# Fitting a Minibinder to the Strands and Helices of a HicB-like Antitoxin

The surface covered by this binder runs from a group of β-strands, across a short loop, to the side of an α-helix. It offers aromatic rings, exposed backbone and nonpolar side chains, with charged residues around the rim. It belongs to a Ralstonia protein containing a HicB-like antitoxin domain.

Target sequence: MQFPIAIHKDEGSVYGVTVPDIPGVHSWGDTVDEAIRNTREAIAGHLQTLAALGEDVDATCSTIEDLTKQDEYAGAIWAFVEIDDEELDRTPERINVSLPRFVLRKLDRFAEKRHETRSGLLARAAMELMAHG

The binder is a 79-residue minibinder that meets this surface mainly through its first two helices.

Starting sequence: MSVQEKALVNRLRNVMEILAAGERLGRSRARSQARDSLKFLIEKFPRALIRKHFKEVAKEVKDEKARREALEFVLKQLQ

Co-folded model of the target and the binder:
């Protein structure tokens, strides 16, 4: 899935970036290439925030033709940031796993203490581990 | 700190970076972008939690003027 991004540069400034279809996501860079890379990271951070909250992403991709009609984006440089559909797909898949009994007991106690489901905690823990290496 | 709080702190660092870039990004644009990000965060997190963590994030900024101006702006948005 590709998100249009609006890149703005006022005289004497760096490139500022807005993602019209993901409210609250902004970035900037000293060059257009840097601004695009930083925006990819900002979108990824937004997806991590939604995952942490257990919320779905509302992914609607506007067209540049429609967006340029809005005064807010007057004079913008347009680019696209591609996000894997896999990163957007929040559909749960049923799986079978085996864990050592003592690990499962600790995990369930921790999940109950935090008011999380077993599956929610496992998904969050996996994402956190992969994000930090 | 929980995953939710880590995500909040990361988003607040981005808000601080935007506001600190005000001279480079344009002050009006930086404040508009920060306000939009804060609107999203207020919808997802309690204002008190945002305030607590933004005060901590602000301590990471060495530039006293940038820190003071960002704190004033963000705390006003959280009132």
């Amino acid at each position: 899935m590709q998100f249009p991004i609006a890149i703005h540069k006022d005289e004497g400034s760096v490139y500022g970036v807005t993602v019209p279809d993901i409210p609250g996501v902004h970035s900037w860079g000293d060059t257009v290439d840097e601004a695009i890379r930083n925006t990819r990271e900002a979108i990824a951070g937004h997806l991590q925030t939604l995952a942490a909250l257990g919320e779905d992403v509302d992914a609607t991709c506007s067209t540049i033709e429609d967006l340029t009609k809005q005064d807010e984006y007057a004079g913008a440089i347009w680019a696209f940031v591609e996000i894997d559909d896999e990163e957007l797909d929040r559909t749960p898949e049923r799986i079978n796993v085996s864990l050592p009994r003592f690990v499962l007991r600790k995990l369930d106690r921790f999940a109950e203490k935090r008011h999380e489901t077993r599956s929610g905690l496992l998904a969050r823990a996996a994402m956190e581990l992969m994000a930090h290496g | 700190m929980s995953v939710q709080e880590k995500a909040l702190v990361n988003r607040l660092r981005n808000v601080m970076e935007i506001l600190a870039a005000g001279e480079r990004l344009g002050r009006s644009r930086a404040r508009s972008q920060a306000r939009d990000s804060l609107k999203f965060l207020i919808e997802k997190f309690p204002r008190a939690l945002i305030r607590k963590h933004f005060k901590e994030v602000a301590k990471e900024v060495k530039d006293e003027k940038a820190r003071r101006e960002a704190l004033e702006f963000v705390l006003k948005q959280l009132q």

All structures and binding effects described here are inferred by computation, not observed in experiments. Each variant is made from, and compared with, the working design, meaning the best design so far. Edited positions always belong to the binder.

## Helix 2 and the target's strands

The Asp36 to Ser variant is set against the working design, and its predicted binding is about the same. Asp36, on helix 2, hydrogen-bonds to target His26 and the backbone of target Gly24, and also rests against His26. Serine keeps these contacts, which suggests that they do not require a negative charge. Binder Arg29 gains a hydrogen bond to target His8 without evident benefit, and Asp36 stays.

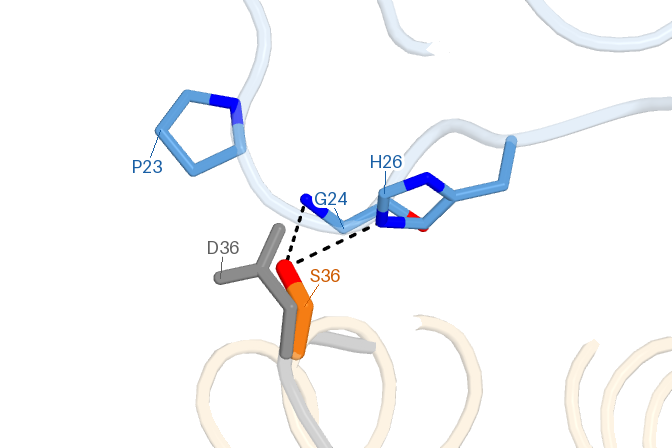
Asp36 to Ser beside target Pro23, Gly24 and His26, with the old side chain in gray, the new one in orange and target residues in blue. In every panel, a dashed line is a polar contact in that particular model; the discussion ignores those that don't recur across predictions.

For Gln33 to Leu, the computed consequence for complex formation is a loss. Gln33, a turn earlier on helix 2, lies against target His26. Leucine is similar in size but branched and unable to hydrogen-bond through its side chain. The variant cannot be placed reliably on the target, so the cause remains open. The edit is dropped.

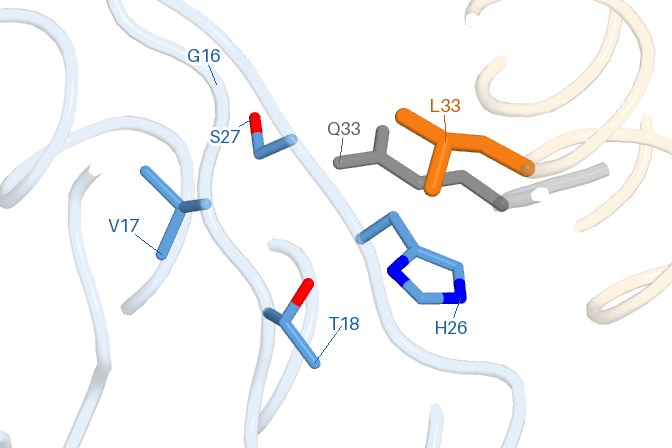
Gln33 to Leu, with target Gly16, Val17, Thr18, His26 and Ser27.

Arg29 to Tyr probably makes a worse binder, according to the prediction. Arg29 reaches from helix 2 to lean on target His8 and form a salt bridge with target Asp10. No dependable pose emerges with tyrosine, but removing the positive charge opposite Asp10 is a plausible cost. Arg29 remains.

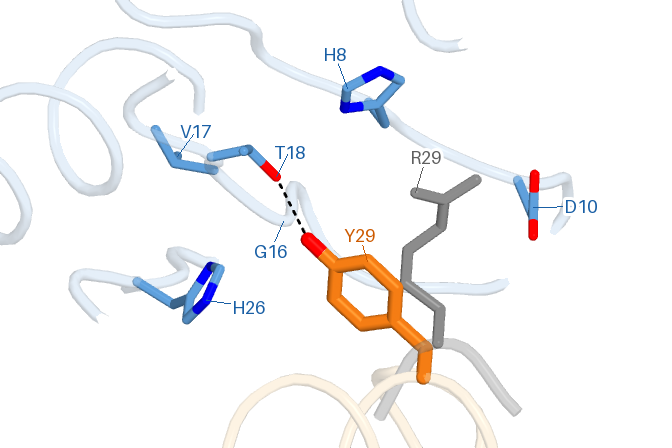
Arg29 to Tyr near target His8, Asp10, Thr18 and His26.

## Helix 1 and the rim

Ser2 to Thr is predicted to be neutral for binding. Ser2, in the loop before helix 1, only grazes target Arg114, and threonine makes no lasting contact, so its extra methyl group seems to have little to act on. Binder Asp36 also stops packing against target His26. The working design is unchanged.

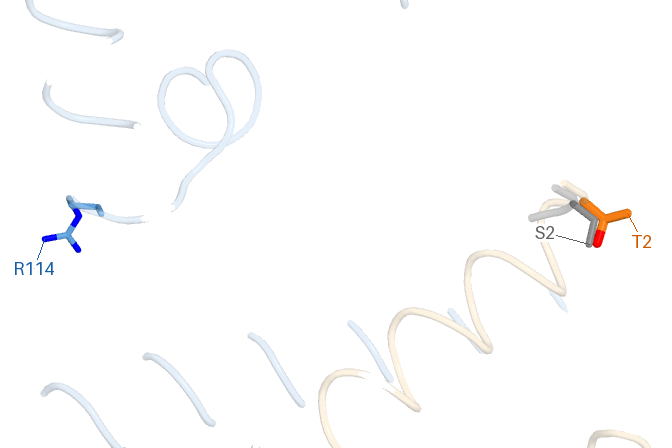
Ser2 to Thr, with target Arg114.

Val3 to Tyr together with Lys44 to Met is flagged for a possible loss of predicted affinity. Val3, on helix 1, sits against target Ala52 and Arg124. Lys44, at the end of helix 2, lies along target Leu53 and pairs with target Glu55. The edits add bulk at one site and remove charge at the other. With the bound arrangement uncertain, either could be responsible, and neither is kept.

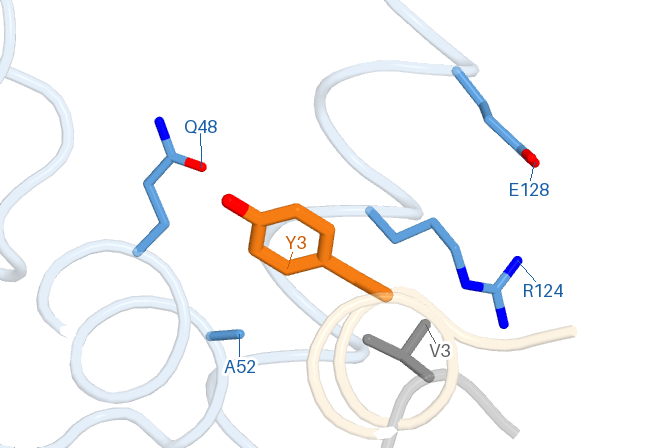
Val3 to Tyr among target Gln48, Ala52, Arg124 and Glu128.

Compared with the working design, the Glu17 to Ser variant is far superior in predicted binding. Glu17, on helix 1, merely brushes target Trp28, whereas serine hydrogen-bonds to it through both backbone and side chain. Binder Asn14 also gains a hydrogen bond to the backbone of target His26, and binder Asp36 shifts its packing from His26 to target Gly24. A short polar side chain probably lets the helix settle closer to this strand. Ser17 enters the working design.

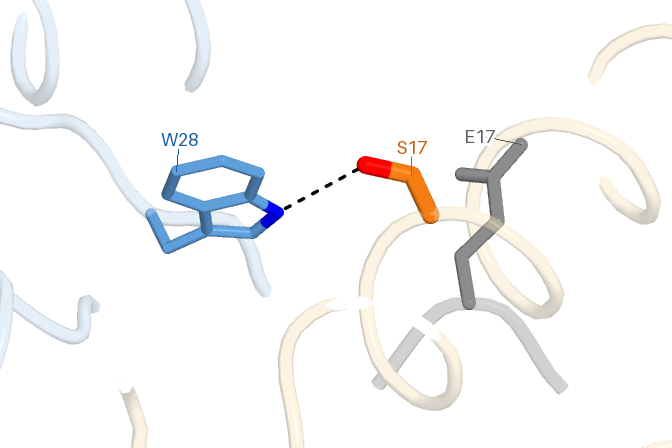
Glu17 to Ser beside target Trp28.

Lys6 to Glu makes essentially no difference to modelled complex formation. This helix 1 lysine pairs with target Glu128 in the starting complex, but has no stable partner in the current working design. Glutamate finds none either, which may be why the charge reversal is tolerated. Lys6 is retained.

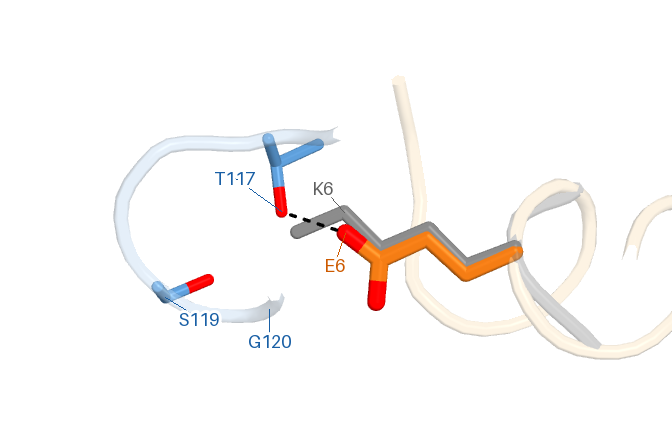
Lys6 to Glu near target Thr117, Ser119 and Gly120, with the old binder overlaid on the new pose.

## Along helix 2

Phe40 to Tyr is expected to give a worse binder. Phe40 nestles against His46, Thr49 and Leu50 on the target helix. Tyrosine keeps only the His46 contact, and binder Asp36 no longer packs against target Gly24. The added hydroxyl is probably hard to accommodate in this largely nonpolar patch. Phe40 stays.

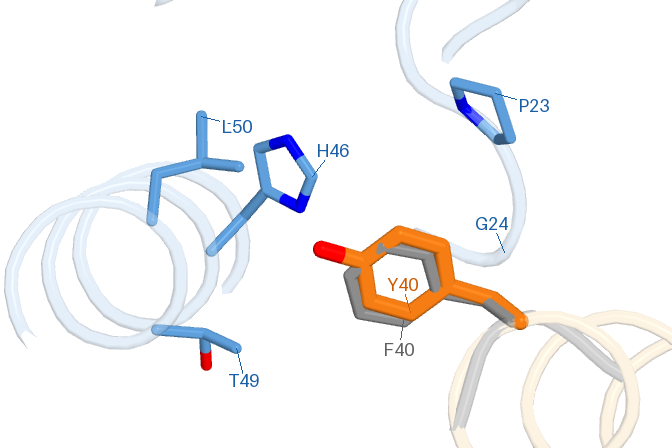
Phe40 to Tyr near target Gly24, His46, Thr49 and Leu50, with the old binder overlaid on the new pose.

Ala21 to Phe combined with Lys44 to Asn is computed to be strongly unfavorable for binding. Ala21, on helix 1, sits against target Trp28, where a large ring may not fit. Asparagine lacks the reach and charge that Lys44 brings to target Leu53 and Glu55. The variant has no trustworthy pose, and the two effects cannot be separated. Both edits are discarded.

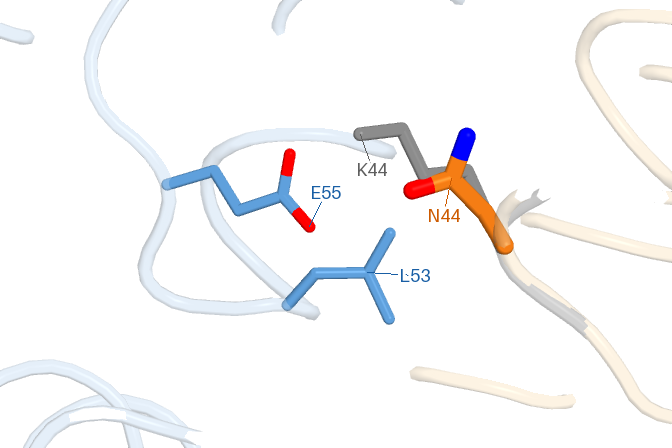
Lys44 to Asn beside target Leu53 and Glu55, with the variant overlaid on the earlier design's pose.

Arg29 to Lys with Ser37 to Ile is flagged for a possible gain in predicted affinity. Lys29 preserves the salt bridge to target Asp10 and the packing against target His8, and adds a hydrogen bond to His8. Position 37 trades a hydrogen bond to the backbone of target Gly24 for nonpolar contact with target His26. Binder Asp36 moves its packing back to His26, while binder Arg11 loses its hydrogen bond to target His46 and settles against target Gly45. Either edit could supply the benefit, and both are carried forward.

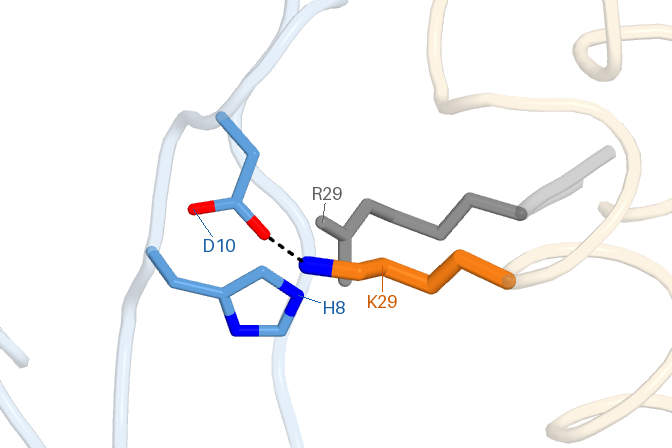
Arg29 to Lys, with target His8 and Asp10.

## The target helix and neighboring loops

Set against the working design, the Gln4 to His variant is inferior in predicted binding. Near the start of helix 1, both residues hydrogen-bond to the backbone of target Ala52 and lie against Ala52 and target Leu53. The contacts do not explain the loss. Gln4 is kept.

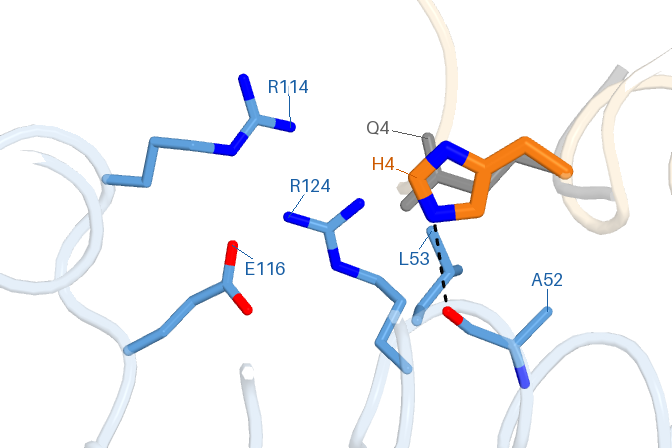
Gln4 to His among target Ala52, Leu53, Arg114, Glu116 and Arg124.

For Lys44 to Thr, the modelled consequence for complex formation is a large loss. Threonine still touches target Leu53 but gives up both the packing and the salt bridge with target Glu55. Binder Phe45 also loses contact with Leu53, and binder Arg11 with target Gly45. Because position 44 changes alone here, the result suggests that its long, positively charged side chain matters, and may have mattered in the earlier paired edits. Lys44 stays.

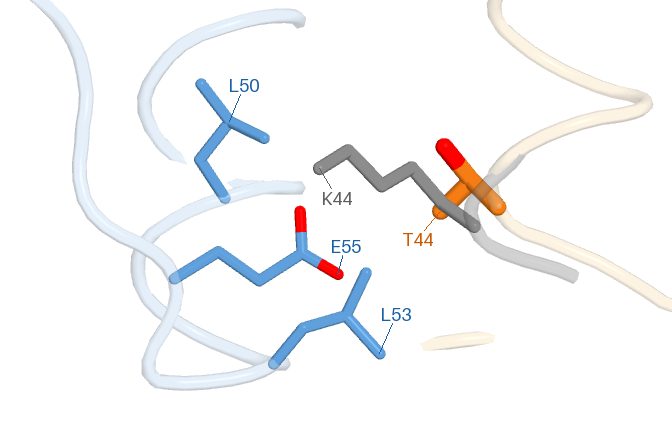
Lys44 to Thr beside target Leu50, Leu53 and Glu55.

Val3 to Asn with Phe40 to Arg probably makes a far worse binder, as modelled. Asn3 loses valine's contact with target Arg124. Arg40 leaves the patch formed by target His46, Thr49 and Leu50 and only skims target Glu11, with the whole binder lying differently. A charge would be costly to bury where the phenyl ring sits, although Asn3 may contribute too. Neither edit is adopted.

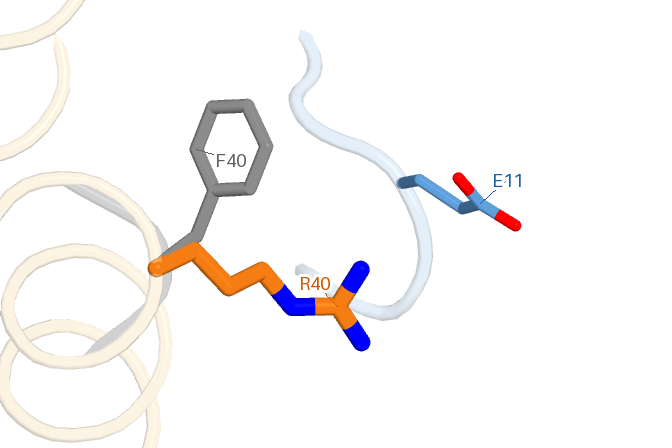
Phe40 to Arg near target Glu11, with the old binder overlaid on the new pose.

Asp36 to Asn is predicted to be favorable for binding. Asparagine keeps the hydrogen bond to target His26 but loses the packing against it and the bond to the backbone of target Gly24. Binder Arg11 gains contact with target Ala42. These changes do not clearly explain the gain. A neutral amide may be easier to bury than a carboxylate, but serine gives no gain in the starting design, so removing charge is not the whole explanation. Asn36 joins the working design.

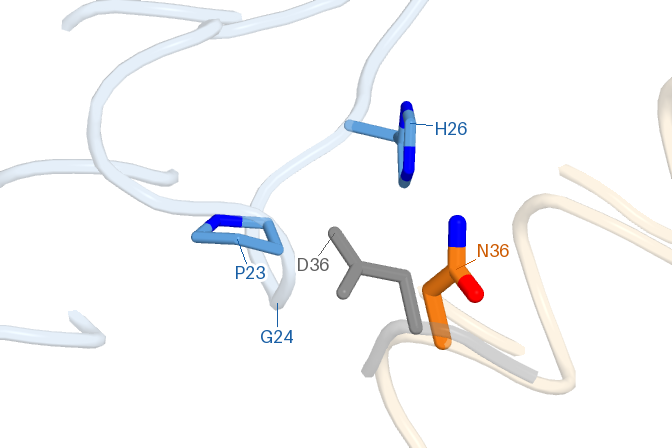
Asp36 to Asn, with target Pro23, Gly24 and His26.

Arg11 to Met with Lys44 to His is flagged for a large loss of computed affinity. Arg11, on helix 1, lies against target Ala42 and Gly45, while methionine touches target Thr49 instead. His44 still meets target Leu53 and Glu55 but forms no salt bridge. This agrees with a need for positive charge at position 44, though the share due to Met11 is unknown. Both edits are dropped.

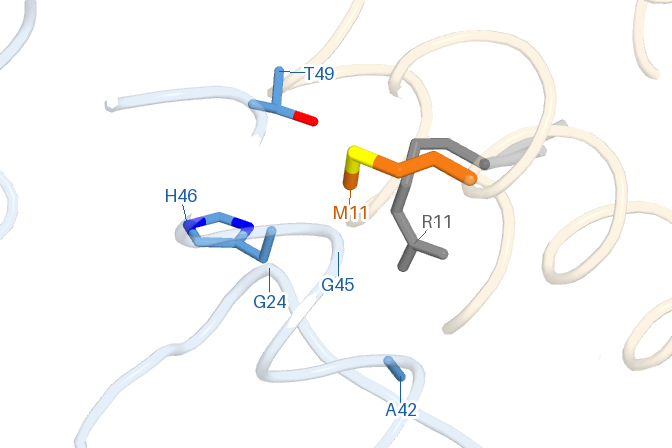
Arg11 to Met among target Gly24, Ala42, Gly45, His46 and Thr49.

## Acidic residues at the edges

When the Arg24 to Tyr variant is compared with the working design, its predicted binding is far inferior. Arg24, near the end of helix 1, rests on target Val14 and forms a salt bridge with target Asp30. Tyrosine offers nonpolar surface but cannot replace the ion pair. That is a likely cause, although the variant's placement is too uncertain to confirm it. Arg24 remains.

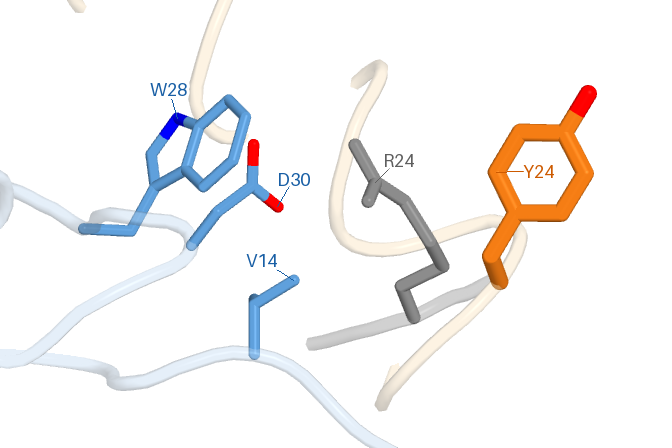
Arg24 to Tyr near target Val14, Trp28 and Asp30, with the variant overlaid on the earlier design's pose.

Lys6 to Arg has no appreciable consequence for computed complex formation. Arginine forms a salt bridge with target Glu128, where lysine has no persistent contact. Exposed ion pairs often contribute little because water solvates the separate charges well, which would also fit the tolerance of glutamate here. Lys6 stays.

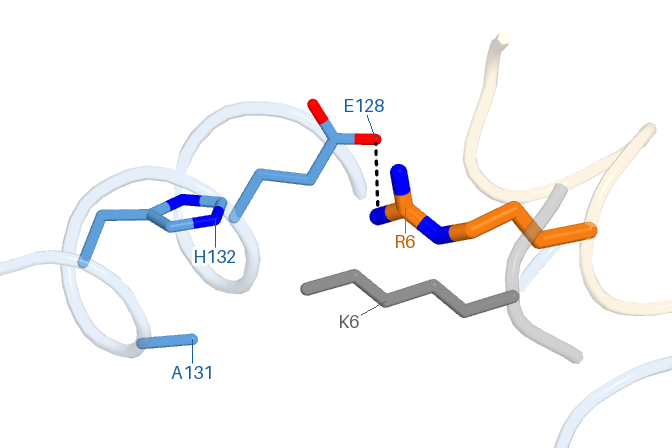
Lys6 to Arg, with target Glu128, Ala131 and His132.

## Around target His26

Gln33 to Tyr is expected to give a better binder. Tyrosine keeps glutamine's contact with target His26, extends over target Gly16 and hydrogen-bonds to the backbone of target Val17. Binder Leu25 also gains contact with target Trp28. Glycine leaves room on the strand surface, and a flat ring with a polar tip appears to suit that space. Leucine, which fares poorly at this position in the starting design, has neither feature. Tyr33 is carried forward.

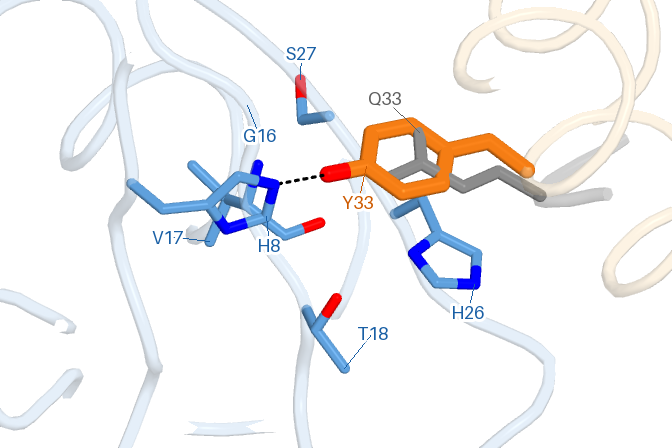
Gln33 to Tyr among target His8, Gly16, Val17, Thr18, His26 and Ser27.

Ile37 to Tyr is predicted to be unfavorable for binding. Isoleucine rests on target His26, whereas tyrosine lies against target Gly24, Val25 and His46 and hydrogen-bonds to His46. Binder Asn36 gains contact with Gly24, but binder Ser17 loses a hydrogen bond to target Trp28. Binder Ile18 parts from target His26, and binder Gln4 stops packing against target Ala52. The larger ring seems to win local contacts at the expense of helix 1. Ile37 is retained.

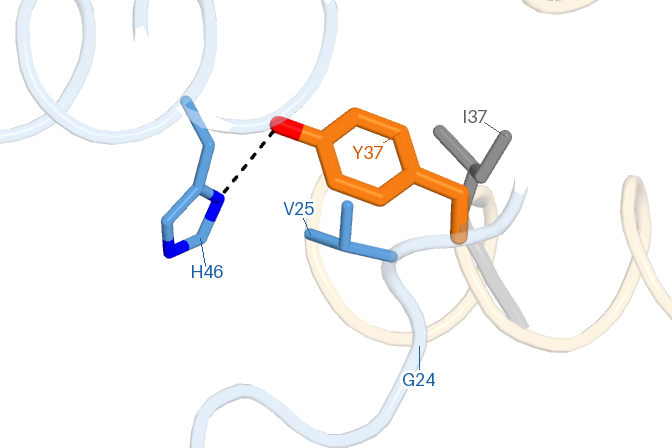
Ile37 to Tyr near target Gly24, Val25 and His46, with the old binder overlaid on the new pose.

## The whole interface

The best design overall carries Glu17 to Ser, Arg29 to Lys, Gln33 to Tyr, Asp36 to Asn and Ser37 to Ile. Its predicted binding is far better than that of the starting design, and its interface is modelled with confidence.

Final sequence: MSVQEKALVNRLRNVMSILAAGERLGRSKARSYARNILKFLIEKFPRALIRKHFKEVAKEVKDEKARREALEFVLKQLQ

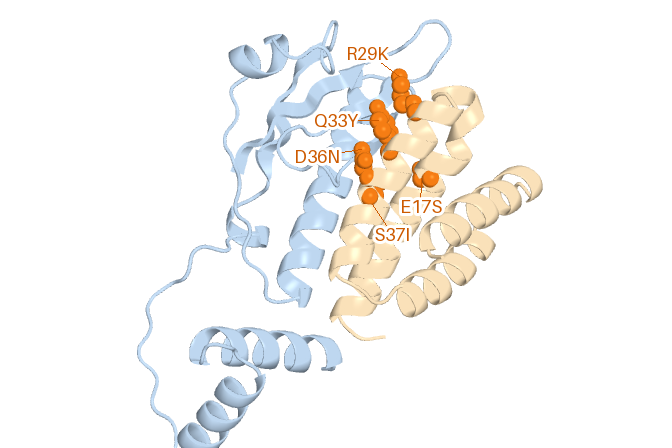
The final complex, with the target in pale blue, the binder in pale orange and side chains that differ from the start as orange spheres.

Along the target's strands, the predictions favor a small polar serine at binder position 17, beside target Trp28, which binder Ala21 and Leu25 also cover. Around target His26, they favor tyrosine at position 33 and a neutral amide at 36, accompanied by binder Ile18 and Ile37. The gain with Ile37 is seen only together with Lys29.

On the target helix, the predictions favor a nonpolar phenyl ring at binder position 40 and glutamine over histidine at 4. At the rim they favor long, positive side chains: binder Arg24 opposite target Asp30, Lys29 opposite target Asp10 and Lys44 opposite target Glu55. Binder positions 2 and 6 are indifferent to the edits tried.

The changes to avoid, as modelled, are removing those rim charges, adding polarity at position 40, placing leucine at 33 and enlarging 37 to tyrosine. Bulk at position 21 is also suspect, though it is tested only alongside another edit.